Student: The target is a glutaredoxin-like protein from Percomorphaceae, with this sequence: MFFLKTFLLCEPASLQLLRLCSTSTLPILTLFTKDPCPLCDDAKEVLELFKHRQVDISLPENRVWLDRYRWDIPVFHWNGQLVMKHRVDVPLLDRLLKDAEAPRT

The starting minibinder is: SGSSKEDEDMLFIVQQMMMEPLKKAGDEELMEDVKDVFKKYFDEEEFKELAKEAKEKLKKSKDPEKVIKEFIKKARKKLGDS

Predicted starting complex, target first:
């Protein structure tokens, strides 16, 4: 039930901030985060070479995410679905990326 | 609720200080206990004071799990019915 929030995070009205979102047709990894957050900082370092979107749960428009994930961040969605919490699972991420690259037949 | 941004930031930092060693140790059950008490009591003034006390103990302790277990026990004892 989160595709409406994902749509709002990608809305064109924020083009100056979210230009990468408007050009993507690929699977999207979303990091739910806030500052300060040492575990989130660790996750951002691991994800630095991966395209991903960040959602700052401390922003007023993200109250639903704050209520849901405040004590669980960093939280990661893949195509709008929860896939990991607390730390990047590199083997899982690698598998998700490989599955996204598989040719359609 | 009368939480200031500074109180919320402090509570979150303390929770992260607890979660880091537990994640490293793989103690998922204790991690859930930490998340539970923060989710239930983060707006309570007594909880904020307990968290400040735990923060200072975590800075000095070589046994963070002991500090965390004591913190959870205190929070549930003092706030479990409120």
């Amino acid at each position: 039930m989160f595709f409406l929030k994902t749509f709002l995070l990608c809305e064109p009205a924020s083009l100056q901030l979210l230009r990468l979102c408007s050009t993507s047709t690929l699977p999207i990894l979303t990091l739910f985060t806030k500052d300060p957050c040492p575990l989130c900082d660790d996750a951002k370092e691991v994800l630095e070479l991966f395209k991903h979107r960040q959602v700052d749960i401390s922003l007023p428009e993200n109250r639903v995410w704050l209520d849901r994930y405040r004590w669980d961040i960093p939280v990661f969605h893949w195509n709008g679905q929860l896939v990991m919490k607390h730390r990047v699972d590199v083997p899982l991420l690698d598998r998700l990326l490989k599955d996204a690259e598989a040719p359609r037949t | 609720s009368g939480s200031s941004k500074e109180d919320e930031d402090m509570l979150f930092i303390v929770q992260q200080m607890m979660m880091e060693p537990l994640k490293k140790a793989g103690d998922e059950e204790l991690m859930e206990d930490v998340k539970d008490v923060f989710k239930k009591y983060f707006d309570e003034e007594e909880f904020k004071e307990l968290a400040k006390e735990a923060k200072e103990k975590l800075k000095k302790s070589k046994d963070p799990e002991k500090v965390i277990k004591e913190f959870i026990k205190k929070a549930r004892k003092k706030l479990g019915d409120s």

Tutor: All structures and outcomes here come from computed predictions, not from measurements of binding.

Student: What happens with K35T and K39V in the binder's second helix?

Tutor: The pair is predicted to diminish binding sharply. In the starting design, K35 forms a salt bridge with target D72 and a hydrogen bond to target H86, while K39 lies against target W71. The mutant has no reliable bound structure. Short, branched side chains probably cannot reach as the lysines do, but the two effects cannot be separated. The start remains the template, the best design so far.

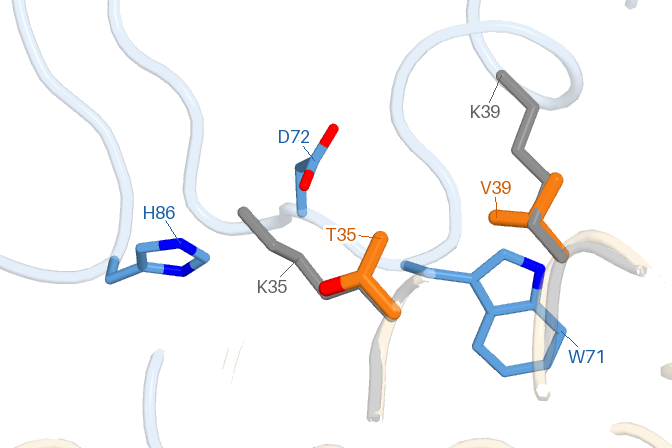
K35T and K39V overlaid on the earlier pose, with old side chains gray, new ones orange, and target W71, D72 and H86 blue. In every panel, a dashed line is a polar contact in that particular model; the description keeps to bonds found in a majority of the models.

Student: And E20L, in the first helix?

Tutor: It is predicted to diminish binding. Binder E20 rests against target L39, so leucine might seem a natural partner, yet this design cannot be placed confidently on the target. The contacts do not explain why.

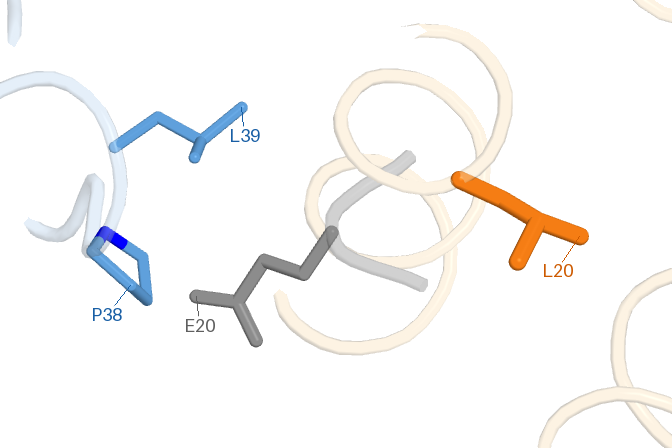
E20L overlaid on the earlier pose, near target P38 and L39.

Student: What does F12P do in that helix?

Tutor: This mutation is predicted to diminish binding greatly. The binder's F12 ring nestles among target K34, P36, C37, W71 and I73, and with proline no dependable complex emerges. Proline removes the ring and a backbone hydrogen bond donor, so it probably harms both the packing and the helix.

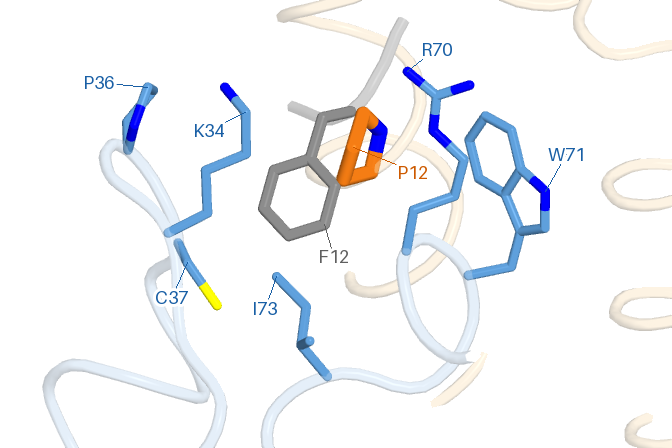
F12P with target K34, P36, C37, W71 and I73.

Student: How about E8H with E20N?

Tutor: Predicted binding is essentially unchanged, so the template stays. In the first helix, E8 only grazes target R70, whereas H8 lies against it and forms a hydrogen bond. Meanwhile, N20 keeps little of the old contact with target L39. A gain may offset a loss, or both mutations may matter little.

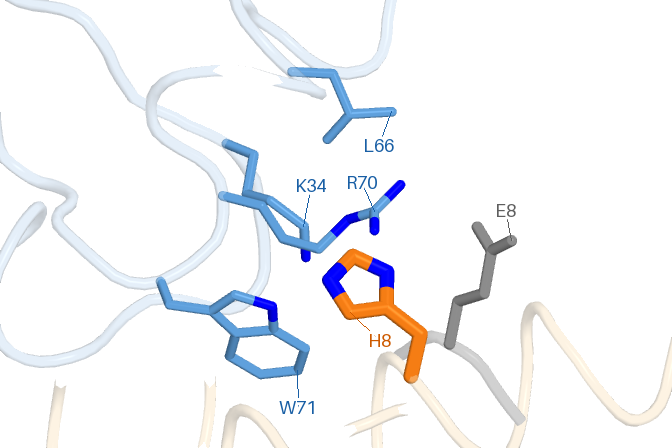
E8H with target K34, L66, R70 and W71.

Student: What about E20Y?

Tutor: Tyrosine is predicted to diminish binding severely. The template's contact between E20 and target L39 gives way to an uncertain placement of the whole binder. The ring may be too bulky for this spot.

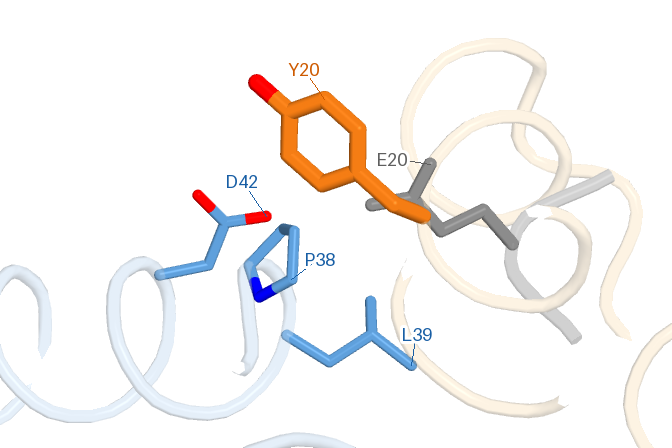
E20Y beside target P38, L39 and D42.

Student: How does D9E fare, also in the first helix?

Tutor: It is predicted to boost binding, and this design becomes the template. Binder D9 only brushes target K34 and P36, but E9 forms a salt bridge with that lysine. The extra methylene probably brings the same charge within reach. Elsewhere, binder L11, M19 and K39 gain contacts with target W71, L39 and D72, respectively, while binder I13 leaves target P36.

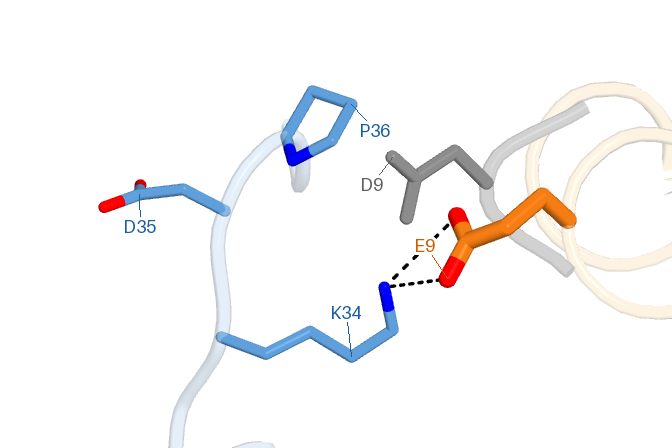
D9E beside target K34, D35 and P36.

Student: What comes of Q15N together with E28D?

Tutor: Together they are predicted to diminish binding greatly. In the first helix, Q15 lies against target W71 and hydrogen bonds to its backbone; in the second, E28 forms a salt bridge with target R87. Shortening both leaves no trustworthy bound model. Asparagine may fall short of that backbone, though this design cannot assign the blame.

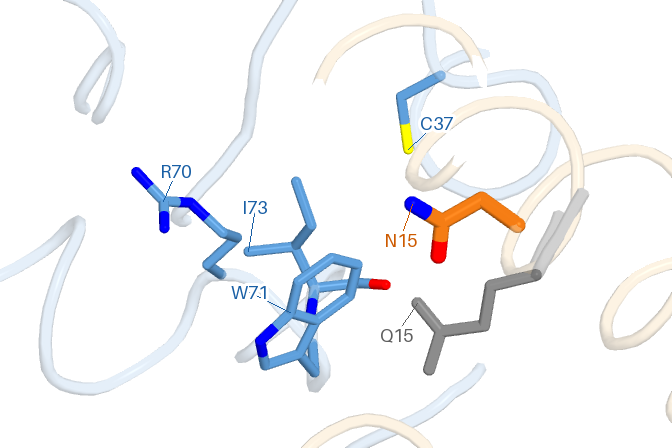
Q15N overlaid on the earlier pose, near target C37, R70, W71 and I73.

Student: And E28R with K35L?

Tutor: That combination is predicted to diminish binding. Binder R28 loses the salt bridge to target R87, whose charge it now shares. Binder L35 still touches target H86, but cannot make the lysine's polar bonds to it or to target D72. Binder Q16 also loses its hydrogen bond to the backbone of target L39. Either mutation could be responsible.

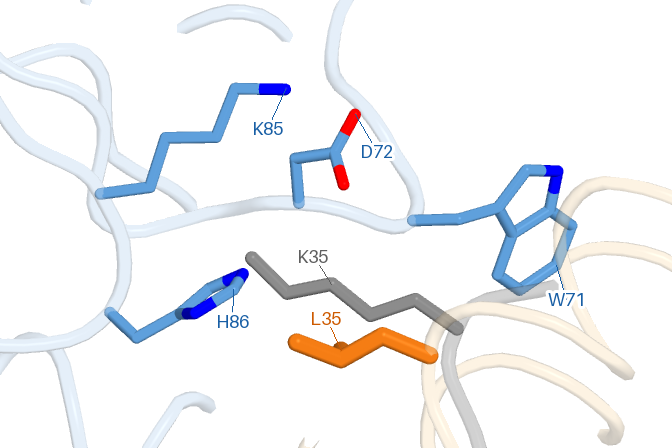
K35L among target W71, D72, K85 and H86.

Student: What about L11I with E28D?

Tutor: This design is predicted to boost binding greatly, and both mutations enter the template. In the first helix, I11 sits against target W71, as L11 does. Binder D28 keeps the salt bridge to target R87 and adds contact with target H86. A snugger fit at either position could explain the gain. Since E28D is acceptable here, Q15N looks the likelier culprit in the earlier pair.

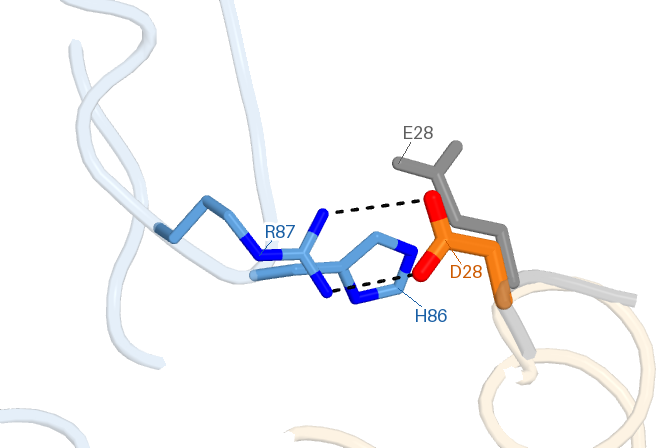
E28D beside target H86 and R87.

Student: Suppose the next design carries D28E and F42Y.

Tutor: The two are predicted to diminish binding. Binder E28 still pairs with target R87 but gives up target H86, while Y42, in a binder loop, meets target W71 as phenylalanine does. Binder K35 and K39 also each lose a polar bond to target D72. This fits a preference for aspartate at position 28, although the new hydroxyl could contribute.

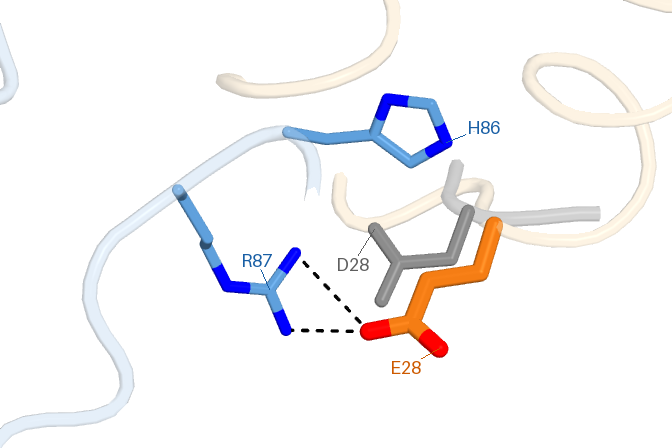
D28E beside target H86 and R87.

Student: What does F38Y do in the second helix?

Tutor: It is predicted to diminish binding steeply. Binder F38 presses against target W71, and the tyrosine design has no reliable placement. Only a hydroxyl is added, which suggests that the site lacks room or a partner for a polar group.

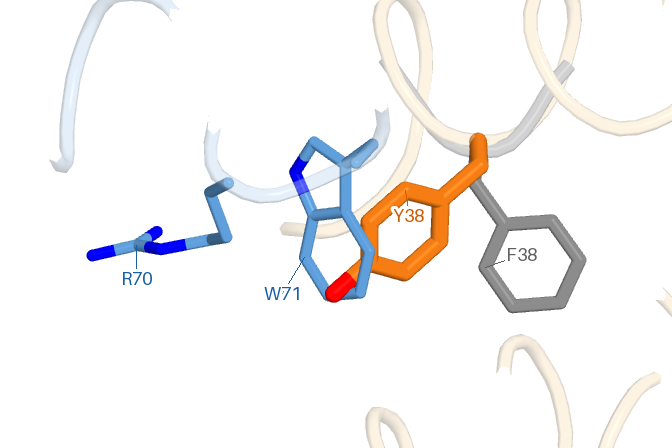
F38Y overlaid on the earlier pose, near target R70 and W71.

Student: And D28N by itself?

Tutor: The amide is predicted to diminish binding. Binder D28 touches target H86 and pairs with target R87, whereas N28 makes no lasting contact. The two side chains are similar in size, so the negative charge is probably what matters.

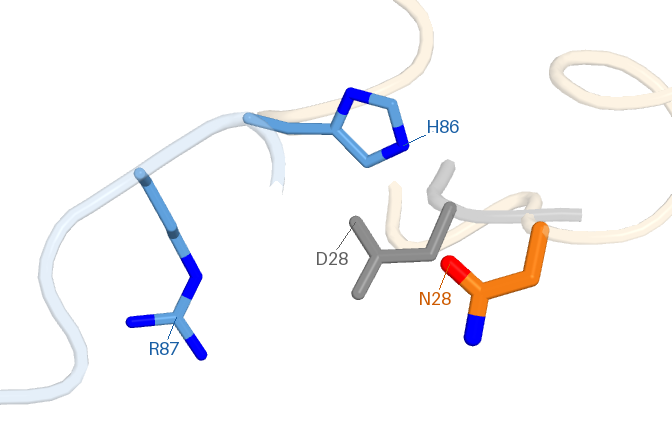
D28N beside target H86 and R87.

Student: How does K35S fare?

Tutor: Serine is predicted to boost binding and joins the template. Binder K35 hydrogen bonds to target H86 and the backbone of target D72; S35 instead bonds to target D72 and the backbone of target W71. A small hydroxyl seems to suit this loop, and it puts no positive charge near target K85. Threonine has a hydroxyl too, so the earlier K35T result may reflect its branching, the accompanying K39V or the different template.

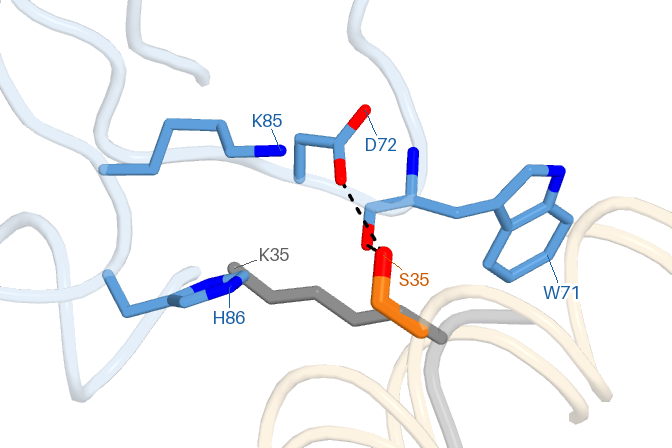
K35S among target W71, D72, K85 and H86.

Student: What about E20F on this template?

Tutor: It is predicted to diminish binding markedly. Binder E20 now lies against both target P38 and L39, while F20 keeps only the proline. Binder E8 and E32 also lose packing against target R70 and H86, respectively, so the ring may disturb the fit well beyond its own site.

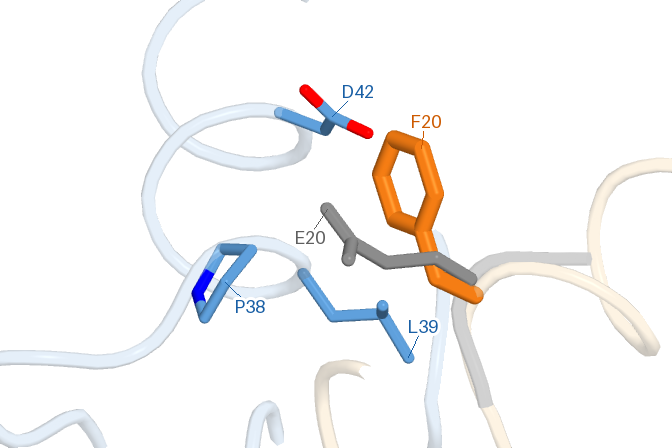
E20F beside target P38, L39 and D42.

Student: And E20Y, now that the template has changed?

Tutor: Again it is predicted to diminish binding severely. Binder Y20 keeps contact with target P38 and L39, but the binder shifts, and its E8 and E9 lose their salt bridges to target R70 and K34. Accommodating the ring apparently costs interactions farther along the helix.

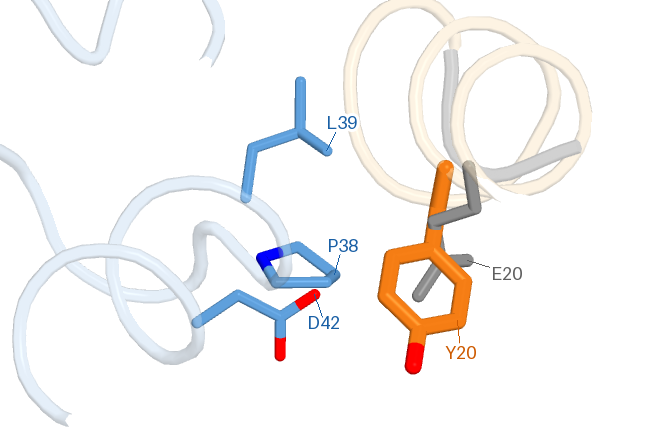
E20Y with target P38, L39 and D42.

Student: What happens with F12V and I13L?

Tutor: They are predicted to diminish binding greatly. Binder V12 retains target W71 but loses the ring's contacts with target K34, C37 and I73, and L13 lacks isoleucine's contact with target P36. Valine is probably too small to fill the space, though both mutations may contribute.

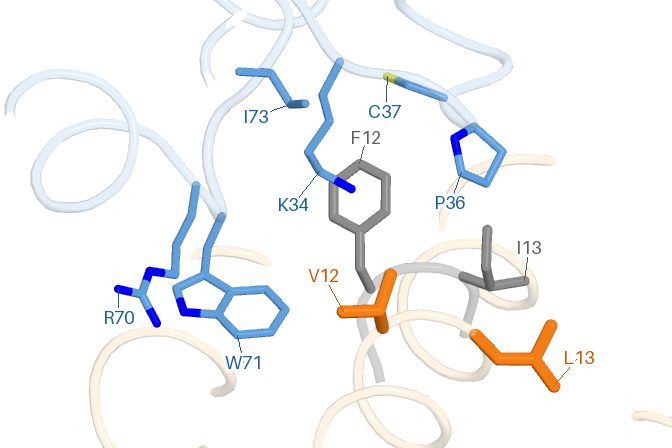
F12V and I13L with target K34, P36, C37, W71 and I73.

Student: How about F12G with Q16Y?

Tutor: This pair is also predicted to diminish binding sharply. Without the ring, binder G12 scarcely reaches target W71. Binder Y16 still meets target P38 and L39, but loses glutamine's contact with target C37 and its hydrogen bond to the L39 backbone. Glycine may also loosen the helix; the effects cannot be separated here.

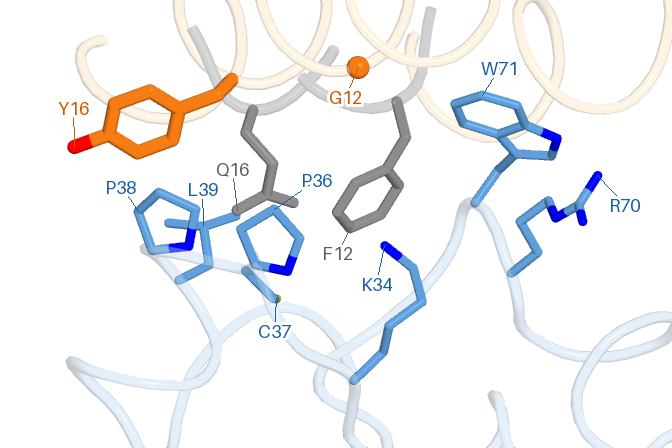
F12G and Q16Y with target K34, C37, P38, L39 and W71.

Student: What does Q16V do alone?

Tutor: On its own it is predicted to diminish binding greatly. Binder Q16 fits against target C37, P38 and L39, whereas V16 only skims P38, and the binder moves. Valine's side chain cannot bond to the backbone of target L39, which suggests that glutamine's reach and amide help anchor the helix.

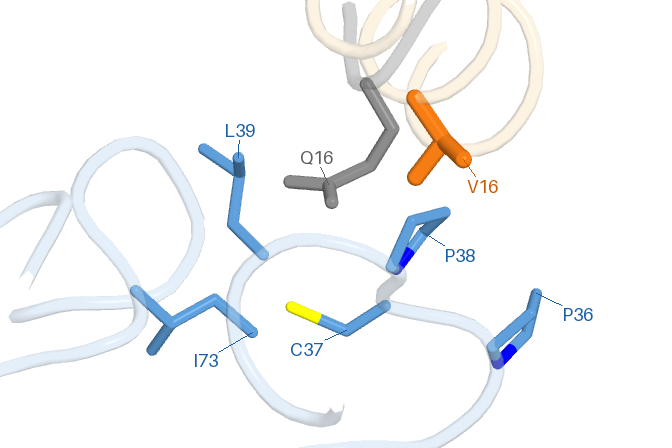
Q16V near target P36, C37, P38, L39 and I73.

Student: And S35D?

Tutor: Aspartate is predicted to diminish binding sharply. The serine's hydrogen bonds to target W71 and D72 disappear, and D35 puts a negative charge beside that target aspartate. It gains a salt bridge to target K85, but binder E32 loses its own. Repulsion and lost hydrogen bonds probably outweigh the new pairing.

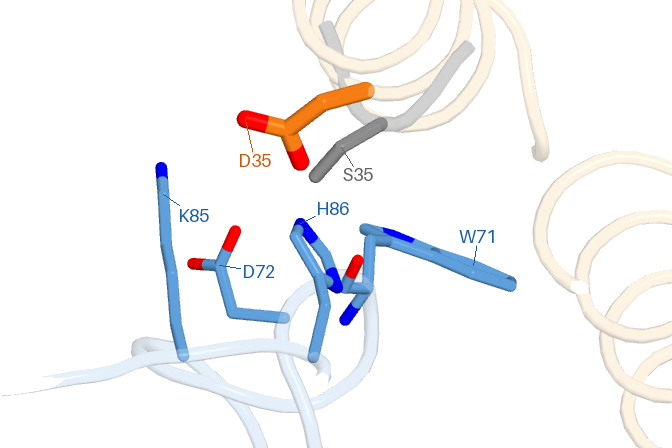
S35D among target W71, D72, K85 and H86.

Student: Which design comes out best overall?

Tutor: The one carrying D9E, L11I, E28D and K35S. Together these mutations are predicted to boost binding greatly over the start, with a confidently modelled interface. Its sequence is: SGSSKEDEEMIFIVQQMMMEPLKKAGDDELMEDVSDVFKKYFDEEEFKELAKEAKEKLKKSKDPEKVIKEFIKKARKKLGDS

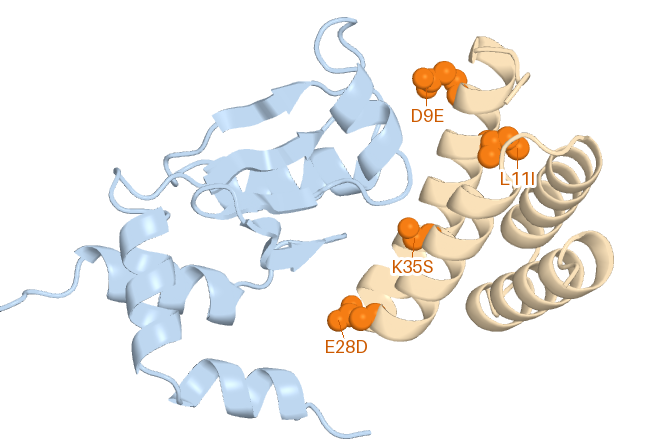
The final complex, with the target pale blue, the binder pale orange and side chains that differ from the start as orange spheres.

Student: So what does this target want from a binder?

Tutor: The predictions favor nonpolar packing around target W71, supplied by binder I11, F12, F38 and F42, with the F12 ring also reaching target C37 and I73. They favor hydrogen bonds to the target's backbone from glutamines at binder positions 15 and 16 and a small, neutral serine at 35. Around these, charges should be complementary and within reach: binder E8, E9, D28 and E32 pair with target R70, K34, R87 and K85, respectively, and binder K23 and K39 with target D42 and D72.

On the binder, the predictions favor keeping glutamate at 20 and avoiding leucine or, especially, an aromatic ring there. They also argue against proline or small residues at 12, valine at 16, a hydroxyl on the ring at 38, losing the negative charge at 28 and introducing one at 35.